# A nanobody on the helical face of a peptidoglycan endopeptidase

The starting design is a nanobody that lies against alanine-rich helical surface on its target, a peptidoglycan endopeptidase from Sphingomonas. Nothing here was measured: every structure and outcome comes from structure prediction.

Target: MTTFATGPRPPPGKEEECIAAARAAIGVRFRVHGRSPDFGLDCVGLAALAARAAGFAGEIPGNYALRGGDAATLVARFDASGLVRCPSVPGAIALFETGPAQFHLAVLVPGGIVHADAMLRRVVERPGDAPWPTLGCWCVRGE

Starting nanobody: EVQLVESGGGVVQPGGSLRLSCVASRITFSLIAIAWYRQTPGNQRDWLATITRNGRTYYADSVKGRFTVSRDNAKNTVYLQMNSLRPEDTALYYCRDIFRLYWGQGTLVTVSS

Co-folded model of the target and the binder:
């Protein structure tokens, strides 16, 4: 199952703001269900931090674990979130399928991704393409 | 309750320079990341620059090469050095704790001849 974003590109300031916020979180501890940079972030917490810094007022889907669901339902939740579908570009929040009924979020940056890495136990920037299939990308609404 | 206070705004001629300060209190400064924004009347705030906890910097394309953000952890202060100022840089300038989403009060910069 593969869905590509077709929405308009975000304004330059929103994209850069998302990237800068995600990169500011590098080194923050990974924590399951973590939503606070002081105590830890998971992939949903990181995506929320970046989106909120860029002005997003809604909620990032996944207030529960990104496990046991299905891709179509999760994509639909992102479509209804107030984020807008966009191309796979720096500043986007990307949803990946990491295994059967297992999903992951990252913020795309120039030259790679920023994500909360459970194995490395912290937020990191990973150079290069993500190693997982992309289900879609969403951006903070420009106006 | 984090507190951020900007200062250093004023009137400067085109081509001039100005350094803004953002002093943070009531927070562990070494654990925060600060961003600078500016706002003109009737518009939303535009992001300009971010400095991370460990001193990495990021800039909007519109100010890259002219503005420099830095931090002095001993003084709990973030600086925005603005060079080659233009009339279009006239705005109210804010610093922000981007993790806790708190804003300073703003400091006015006017670039005019």
């Amino acid at each position: 199952m593969t869905t590509f974003a077709t929405g308009p590109r975000p304004p330059p300031g929103k994209e850069e703001e998302c990237i800068a916020a995600a990169r500011a979180a590098i080194g923050v501890r990974f924590r399951v269900h973590g939503r606070s940079p002081d105590f830890g972030l998971d992939c949903v917490g990181l995506a929320a931090l970046a989106a909120r810094a860029a002005g997003f007022a809604g909620e990032i889907p996944g207030n529960y674990a990104l496990r046991g669901g299905d891709a179509a339902t999760l994509v639909a939740r992102f479509d209804a979130s107030g984020l807008v579908r966009c191309p796979s570009v720096p500043g986007a929040i990307a949803l990946f399928e990491t295994g059967p009924a297992q999903f992951h979020l990252a913020v795309l940056v120039p030259g790679g991704i920023v994500h909360a890495d459970a194995m490395l136990r912290r937020v990191v920037e990973r150079p290069g393409d993500a190693p997982w299939p992309t289900l879609g990308c969403w951006c903070v609404r420009g106006e | 309750e984090v507190q951020l206070v900007e200062s250093g705004g004023g009137v400067v001629q085109p081509g001039g320079s100005l350094r803004l300060s953002c002093v943070a209190s009531r927070i562990t400064f070494s654990l925060i990341a600060i961003a600078w924004y500016r706002q003109t009347p009737g518009n939303q705030r535009d992001w300009l620059a971010t400095i991370t906890r460990n001193g990495r910097t990021y800039y909007a394309d519109s100010v890259k090469g002219r503005f420099t953000v830095s931090r002095d952890n001993a003084k709990n202060t973030v600086y925005l050095q603005m060079n080659s100022l233009r009339p279009e840089d006239t705005a109210l300038y804010y610093c922000r704790d981007i993790f806790r989403l708190y804003w300073g009060q703003g400091t006015l910069v006017t670039v005019s001849s």

Numbering is sequential along each chain, not by an antibody scheme. The binder's framework residues Y37 and W47 meet the target's E17, while CDR2 and CDR3 cover the target's A20, A21, A24 and A25. Around this nonpolar patch, the binder's R96 and R100 form salt bridges with the target's E17 and D38. All substitutions are in the binder, and each variant is built on and compared with the template, the best design so far.

## The arginines around the patch

In A33S+R53S+R100L, the original A33 grazes the target's A24, R53 hydrogen-bonds to the backbone of the target's I26, and R100 pairs with the target's D38. Owing to these substitutions, the complex is predicted to weaken greatly. No reliable pose emerges. Losing the arginines' polar contacts is a plausible cause, though no substitution is isolated.

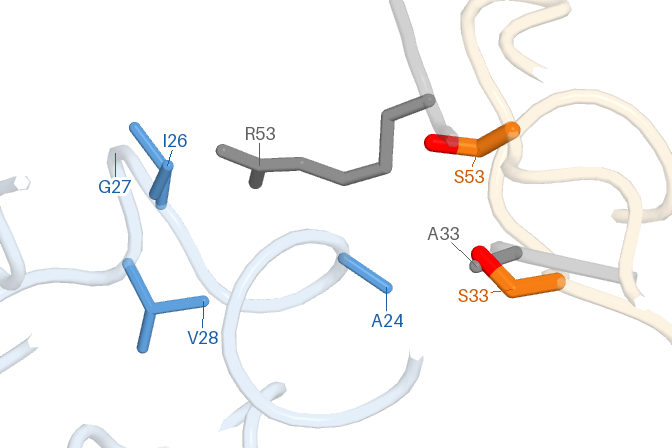
R53S and A33S near the target's A24, I26 and V28, with old side chains gray, new ones orange and target residues blue. Here and below, any dashes link polar atoms that lie close in one sampled model; only those that persist from model to model count as bonds in the text.

A33M+R96V+I98M changes A33 again, along with R96, which binds the target's E17 and A53 backbone, and I98, which rests on the target's A21. The combination is likely very detrimental to binding. The nanobody has no dependable placement, perhaps because valine cannot replace arginine's polar bonds, or because the methionines fit poorly.

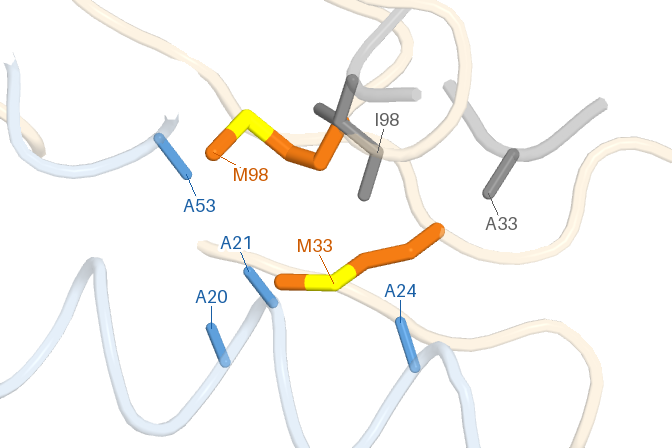
I98M and A33M near the target's A20, A21, A24 and A53.

## CDR3 over the target's alanines

I98T alone alters the CDR3 side chain resting on the target's A21. This variant is predicted to be a much stronger binder and becomes the template. Threonine keeps the contact, and the binder's F99 now reaches A21 too. The smaller residue may let its neighbor settle closer, although the contacts hardly explain so large a gain.

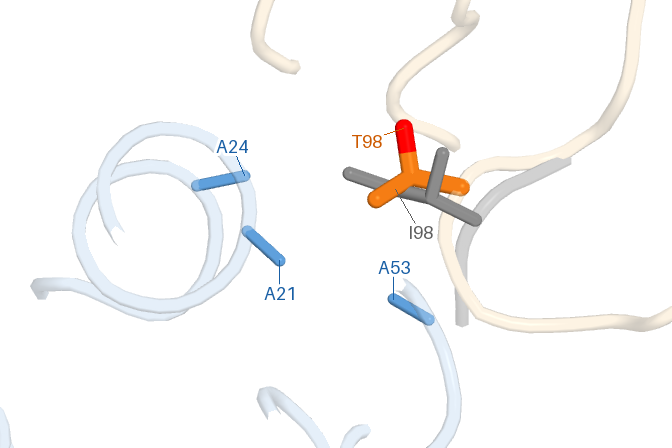
I98T beside the target's A21, A24 and A53.

In I32L+T52S+T98F, the old I32 in CDR1 has no lasting target contact, T52 in CDR2 lies on the target's A24, and T98 on its A21. With these substitutions the modelled complex strengthens, and all are carried forward. The pose shifts: F98 spreads over the target's E17, A20, A21 and A53, while S52 stays on A24 and L32 makes no lasting contact. The binder's R53 now bonds to the target's P37 backbone, and its Y58 reaches A24. Alanines leave room for a flat ring, which may explain the gain, but the credit belongs to the set.

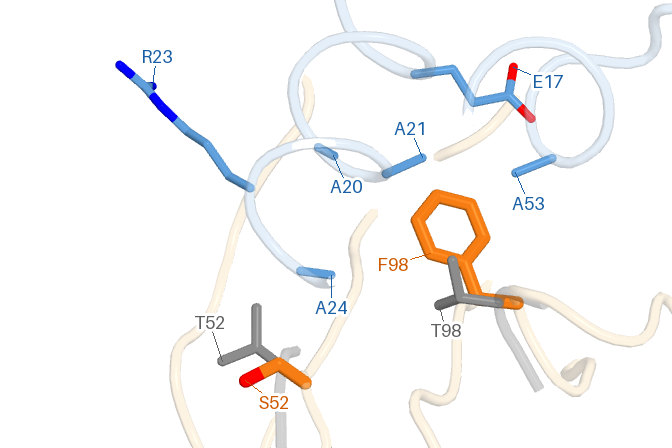
T98F and T52S with the target's E17, A20, A21, A24 and A53.

R96H replaces an arginine that now lies against the target's A53 and hydrogen-bonds to its backbone. Relative to the template, it is likely highly detrimental to binding. No trustworthy pose is found. Histidine is shorter and mostly uncharged, so it probably cannot supply arginine's reach or its attraction to the target's nearby E17.

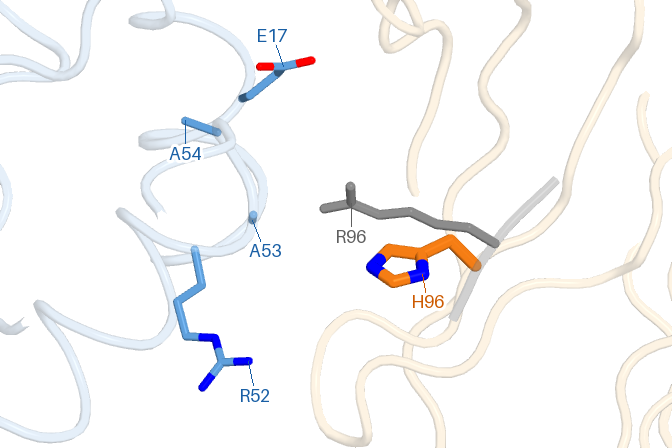
R96H near the target's E17, R52 and A53.

L32G+F98L+L101G changes the noncontacting L32, the ring over the target's alanines, and L101, a CDR3 residue leaning on the target's R52. This variant is predicted to be a weaker binder. In a shifted pose, L98 touches only the target's A21 and neither glycine makes steady contact. The binder's R96 gains a bond to the target's R52 backbone, but the recently added contacts of R53, Y58 and F99 vanish. Reduced coverage and looser loops could both contribute.

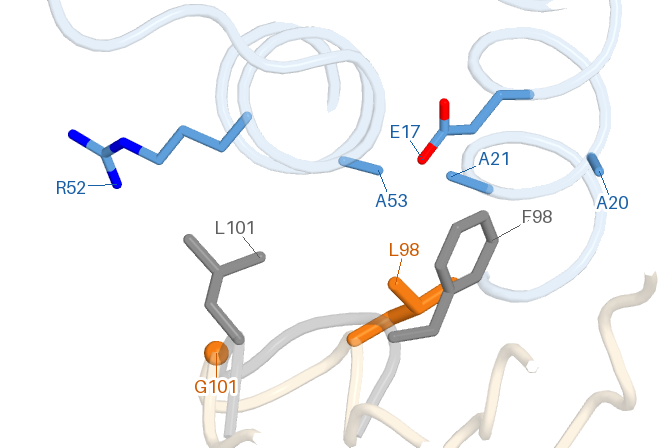
F98L and L101G near the target's A20, A21, R52 and A53.

F98I puts the starting isoleucine in place of the ring covering the target's E17, A20, A21 and A53. Owing to this substitution alone, the predicted complex weakens sharply, and its pose becomes uncertain. The ring evidently matters in this template, probably because a compact branched side chain cannot span the same surface.

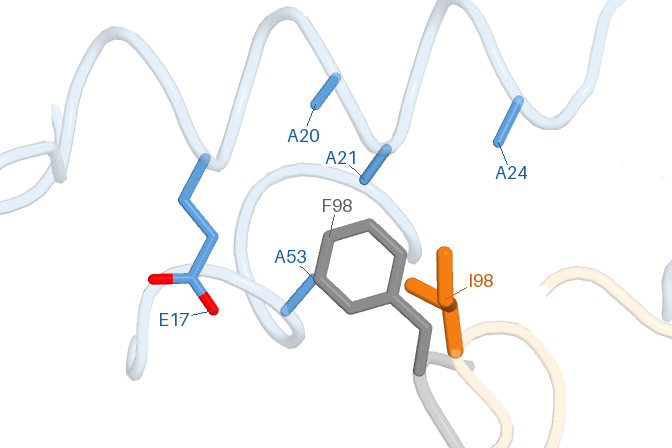
F98I with the target's E17, A20, A21 and A53.

F99L changes the neighboring ring, which touches the target's A21, A24, A25, P37 and L49. It is likely detrimental to binding. Leucine keeps A24, A25 and P37 but misses A21 and L49. The pose shifts, creating contacts such as a hydrogen bond from the binder's Q44 to the target's E143, while CDR2 loses several. Leucine seems too small to fill this site between helix and loop.

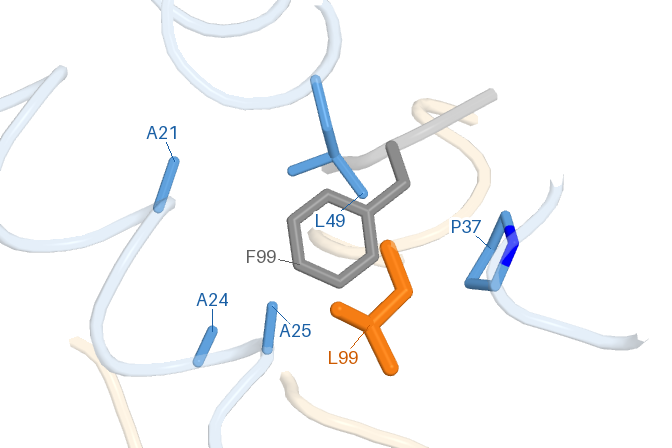
F99L among the target's A21, A24, A25, P37 and L49.

## The rim of the interface

R53I+F98Y+R100S changes F98 on the alanine patch and the arginines holding the target's P37 backbone and D38. The variant is predicted to bind far more weakly than the template. I53 only brushes the target's A24 and V28, and S100 has no steady partner. Y98 covers the target's A21, A24 and A53 in a shifted pose, while the binder's F99 loses A21 and A24. Either the missing polar anchors or the added hydroxyl could be responsible.

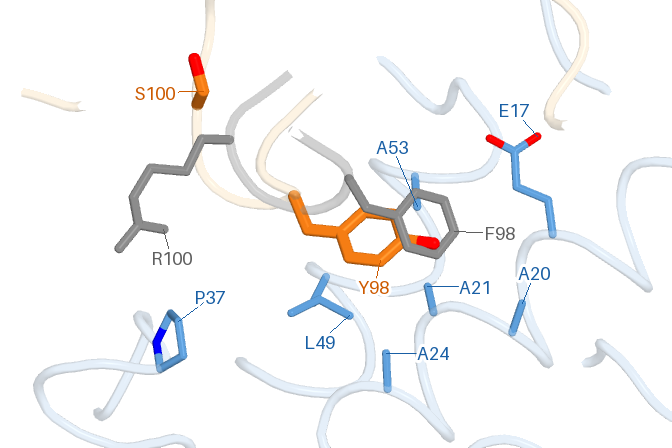
F98Y and R100S near the target's A21, A24, P37 and A53.

S52T+F98I+R100G alters the serine on the target's A24, the ring over its A20 and A21, and the salt bridge to its D38. The computed complex weakens greatly and has no convincing pose. Since F98I does this by itself, the variant says little about the other substitutions.

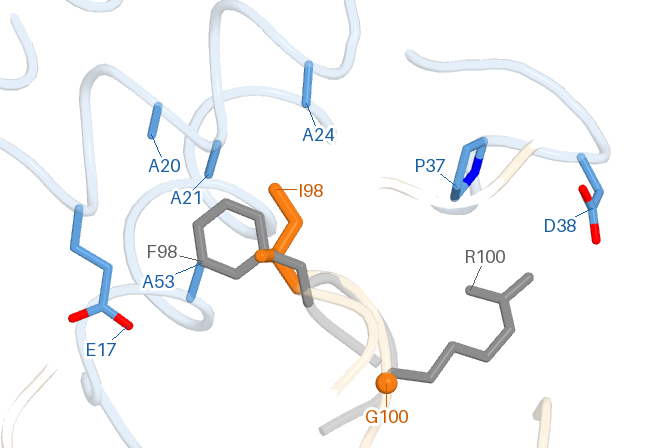
F98I and R100G near the target's A20, A21, P37 and D38.

In A33V+I34L+L101D, neither CDR1 residue starts with a steady target contact, and L101 leans on the target's R52. The combination is likely beneficial for binding, and it becomes the template. V33 just grazes the target's A24, while L34 and D101 make no lasting contact, so the contacts do not explain the gain. Better loop support or a distant attraction between D101 and the target's R52 is conceivable, but no salt bridge appears.

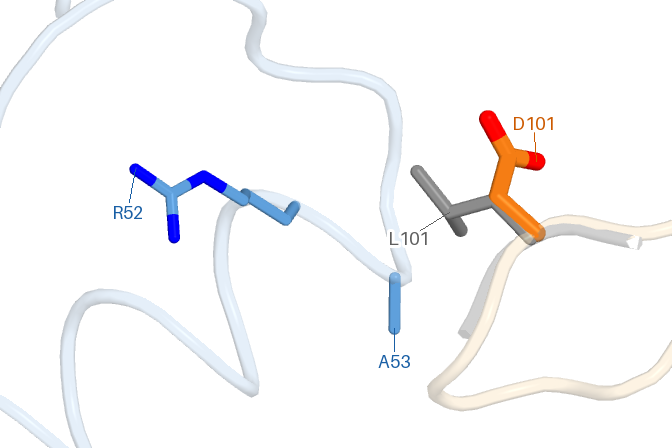
L101D near the target's R52 and A53.

## The aromatic residues and their neighbors

F98G+F99W+R100A rewrites the CDR3 stretch in which F98 now covers the target's A20, A21 and A53, F99 reaches from A21 to P37 and L49, and R100 pairs with D38. This variant is expected to be a far weaker binder. It finds no reliable pose. Tryptophan does not rescue a loop stripped of a ring and a charge, though its own effect remains unknown.

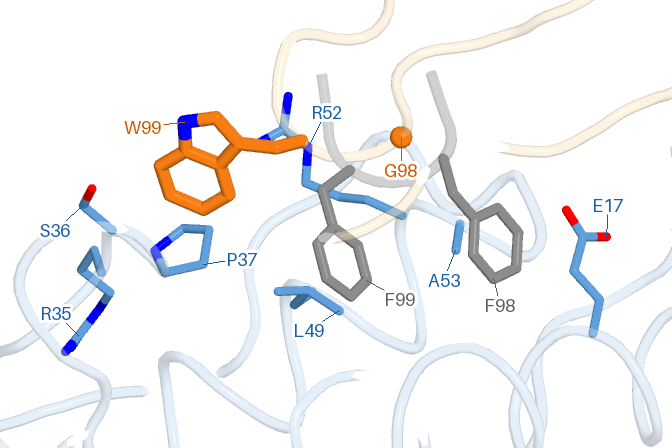
F99W and F98G near the target's E17, P37, L49 and A53.

S52H+F98R+F99T replaces the serine on the target's A24 and both CDR3 rings on the nonpolar patch. Owing to these substitutions, the complex is predicted to weaken severely. Its arrangement is uncertain, plausibly because charged and polar groups are costly to bury against alanines.

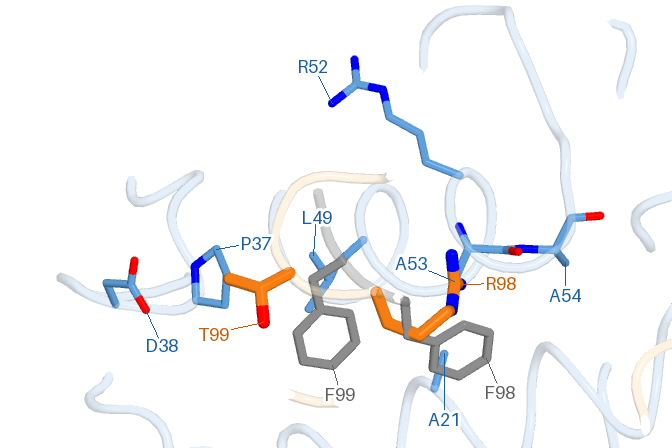
F98R and F99T, with the variant laid onto the earlier design's pose, near the target's A21, P37, L49 and A53.

Y58G removes the CDR2 ring lying along the target's A20, R23 and A24. It is likely detrimental to binding. Glycine makes no steady contact, and a regained salt bridge between the binder's R96 and the target's E17 does not compensate. Tyrosine probably helps by covering this side of the helix.

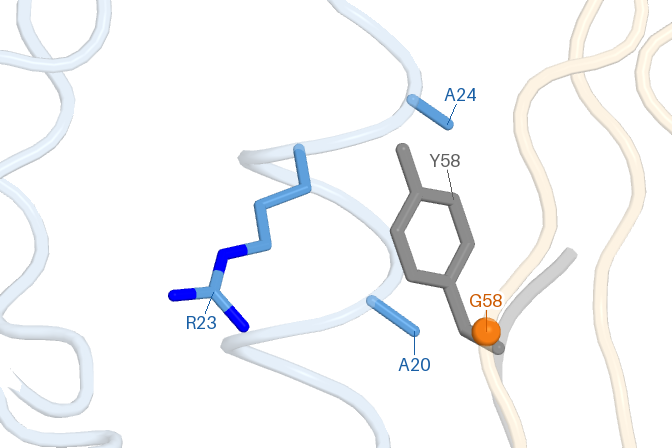
Y58G beside the target's A20, R23 and A24.

F99I changes the ring that spans the target's A21, A24, A25, P37 and L49. As a variant of the template, it is predicted to bind much more weakly. Isoleucine retains P37 and L49 but loses the alanines, suggesting that hydrophobicity without the ring's breadth is insufficient.

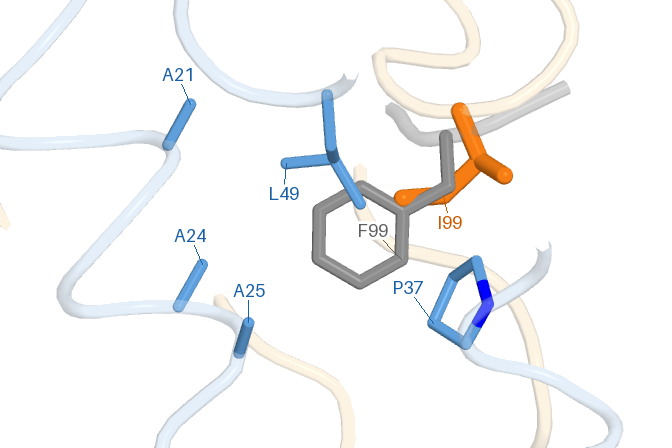
F99I among the target's A21, A24, A25, P37 and L49.

F99M puts a flexible chain in place of the same ring. The modelled complex weakens greatly. Methionine reaches the target's A24, P37 and L49 but misses A21 and A25. The binder's R96 pairs with the target's E17, while R53 loses the target's P37 and Y58 its A24. As with leucine and isoleucine, incomplete filling is the likely cost.

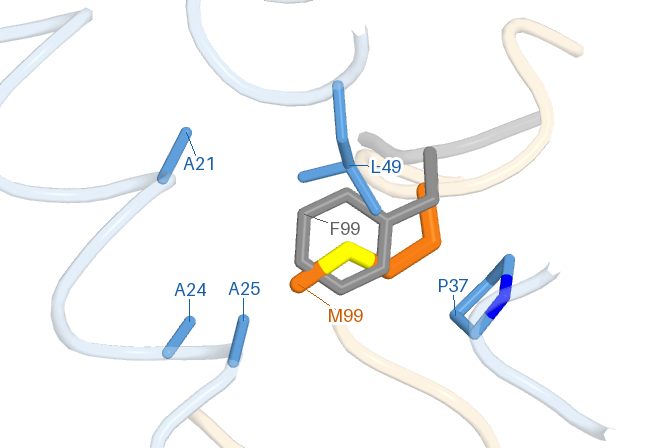
F99M among the target's A21, A24, A25, P37 and L49.

S52D+F98V+F99Q again changes the serine on the target's A24 and the paired rings over its alanines. The set is likely very detrimental to binding. D52 stays on the target's A24, V98 only skims A21 and A53, and Q99 keeps just P37 and L49. The binder's V33 and R96 gain contacts, but its R53 releases the target's P37 and D38. Uncovering the alanines probably accounts for much of the loss.

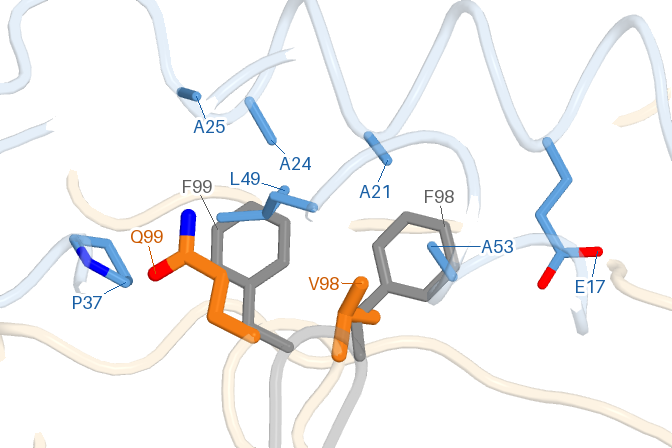
F99Q and F98V near the target's A21, A24, P37, L49 and A53.

## What the target asks of a binder

The best design carries I32L+A33V+I34L+T52S+I98F+L101D. It is predicted to bind far better than the start, with a confidently modelled interface.

Final nanobody: EVQLVESGGGVVQPGGSLRLSCVASRITFSLLVLAWYRQTPGNQRDWLATISRNGRTYYADSVKGRFTVSRDNAKNTVYLQMNSLRPEDTALYYCRDFFRDYWGQGTLVTVSS

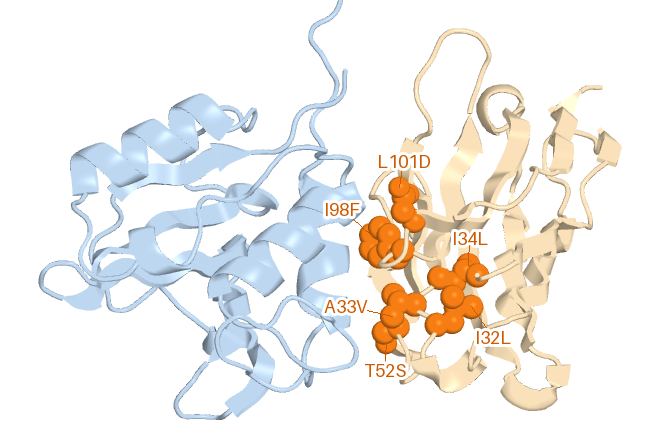
The whole final complex, with the target pale blue, the binder pale orange and side chains that differ from the start as orange spheres.

The predictions favor broad aromatic side chains over the target's alanines: F98 on A20, A21 and A53, F99 between A21, A24, A25, P37 and L49, and Y58 along A20, R23 and A24. Threonine also improves on isoleucine at binder position 98, so size alone is no guide there.

At the rim, they favor the binder's R96 against the target's A53. Keeping the binder's R53 and R100 near the target's D38 also looks prudent, though neither is changed alone. The framework's Y37 and W47 remain against the target's E17, untested by substitution.

The changes to avoid, by these predictions, are aliphatic replacements for F99, isoleucine at 98, histidine at 96 and loss of the ring at 58. Designs fare best when rings cover the nonpolar center and arginines hold its polar edge.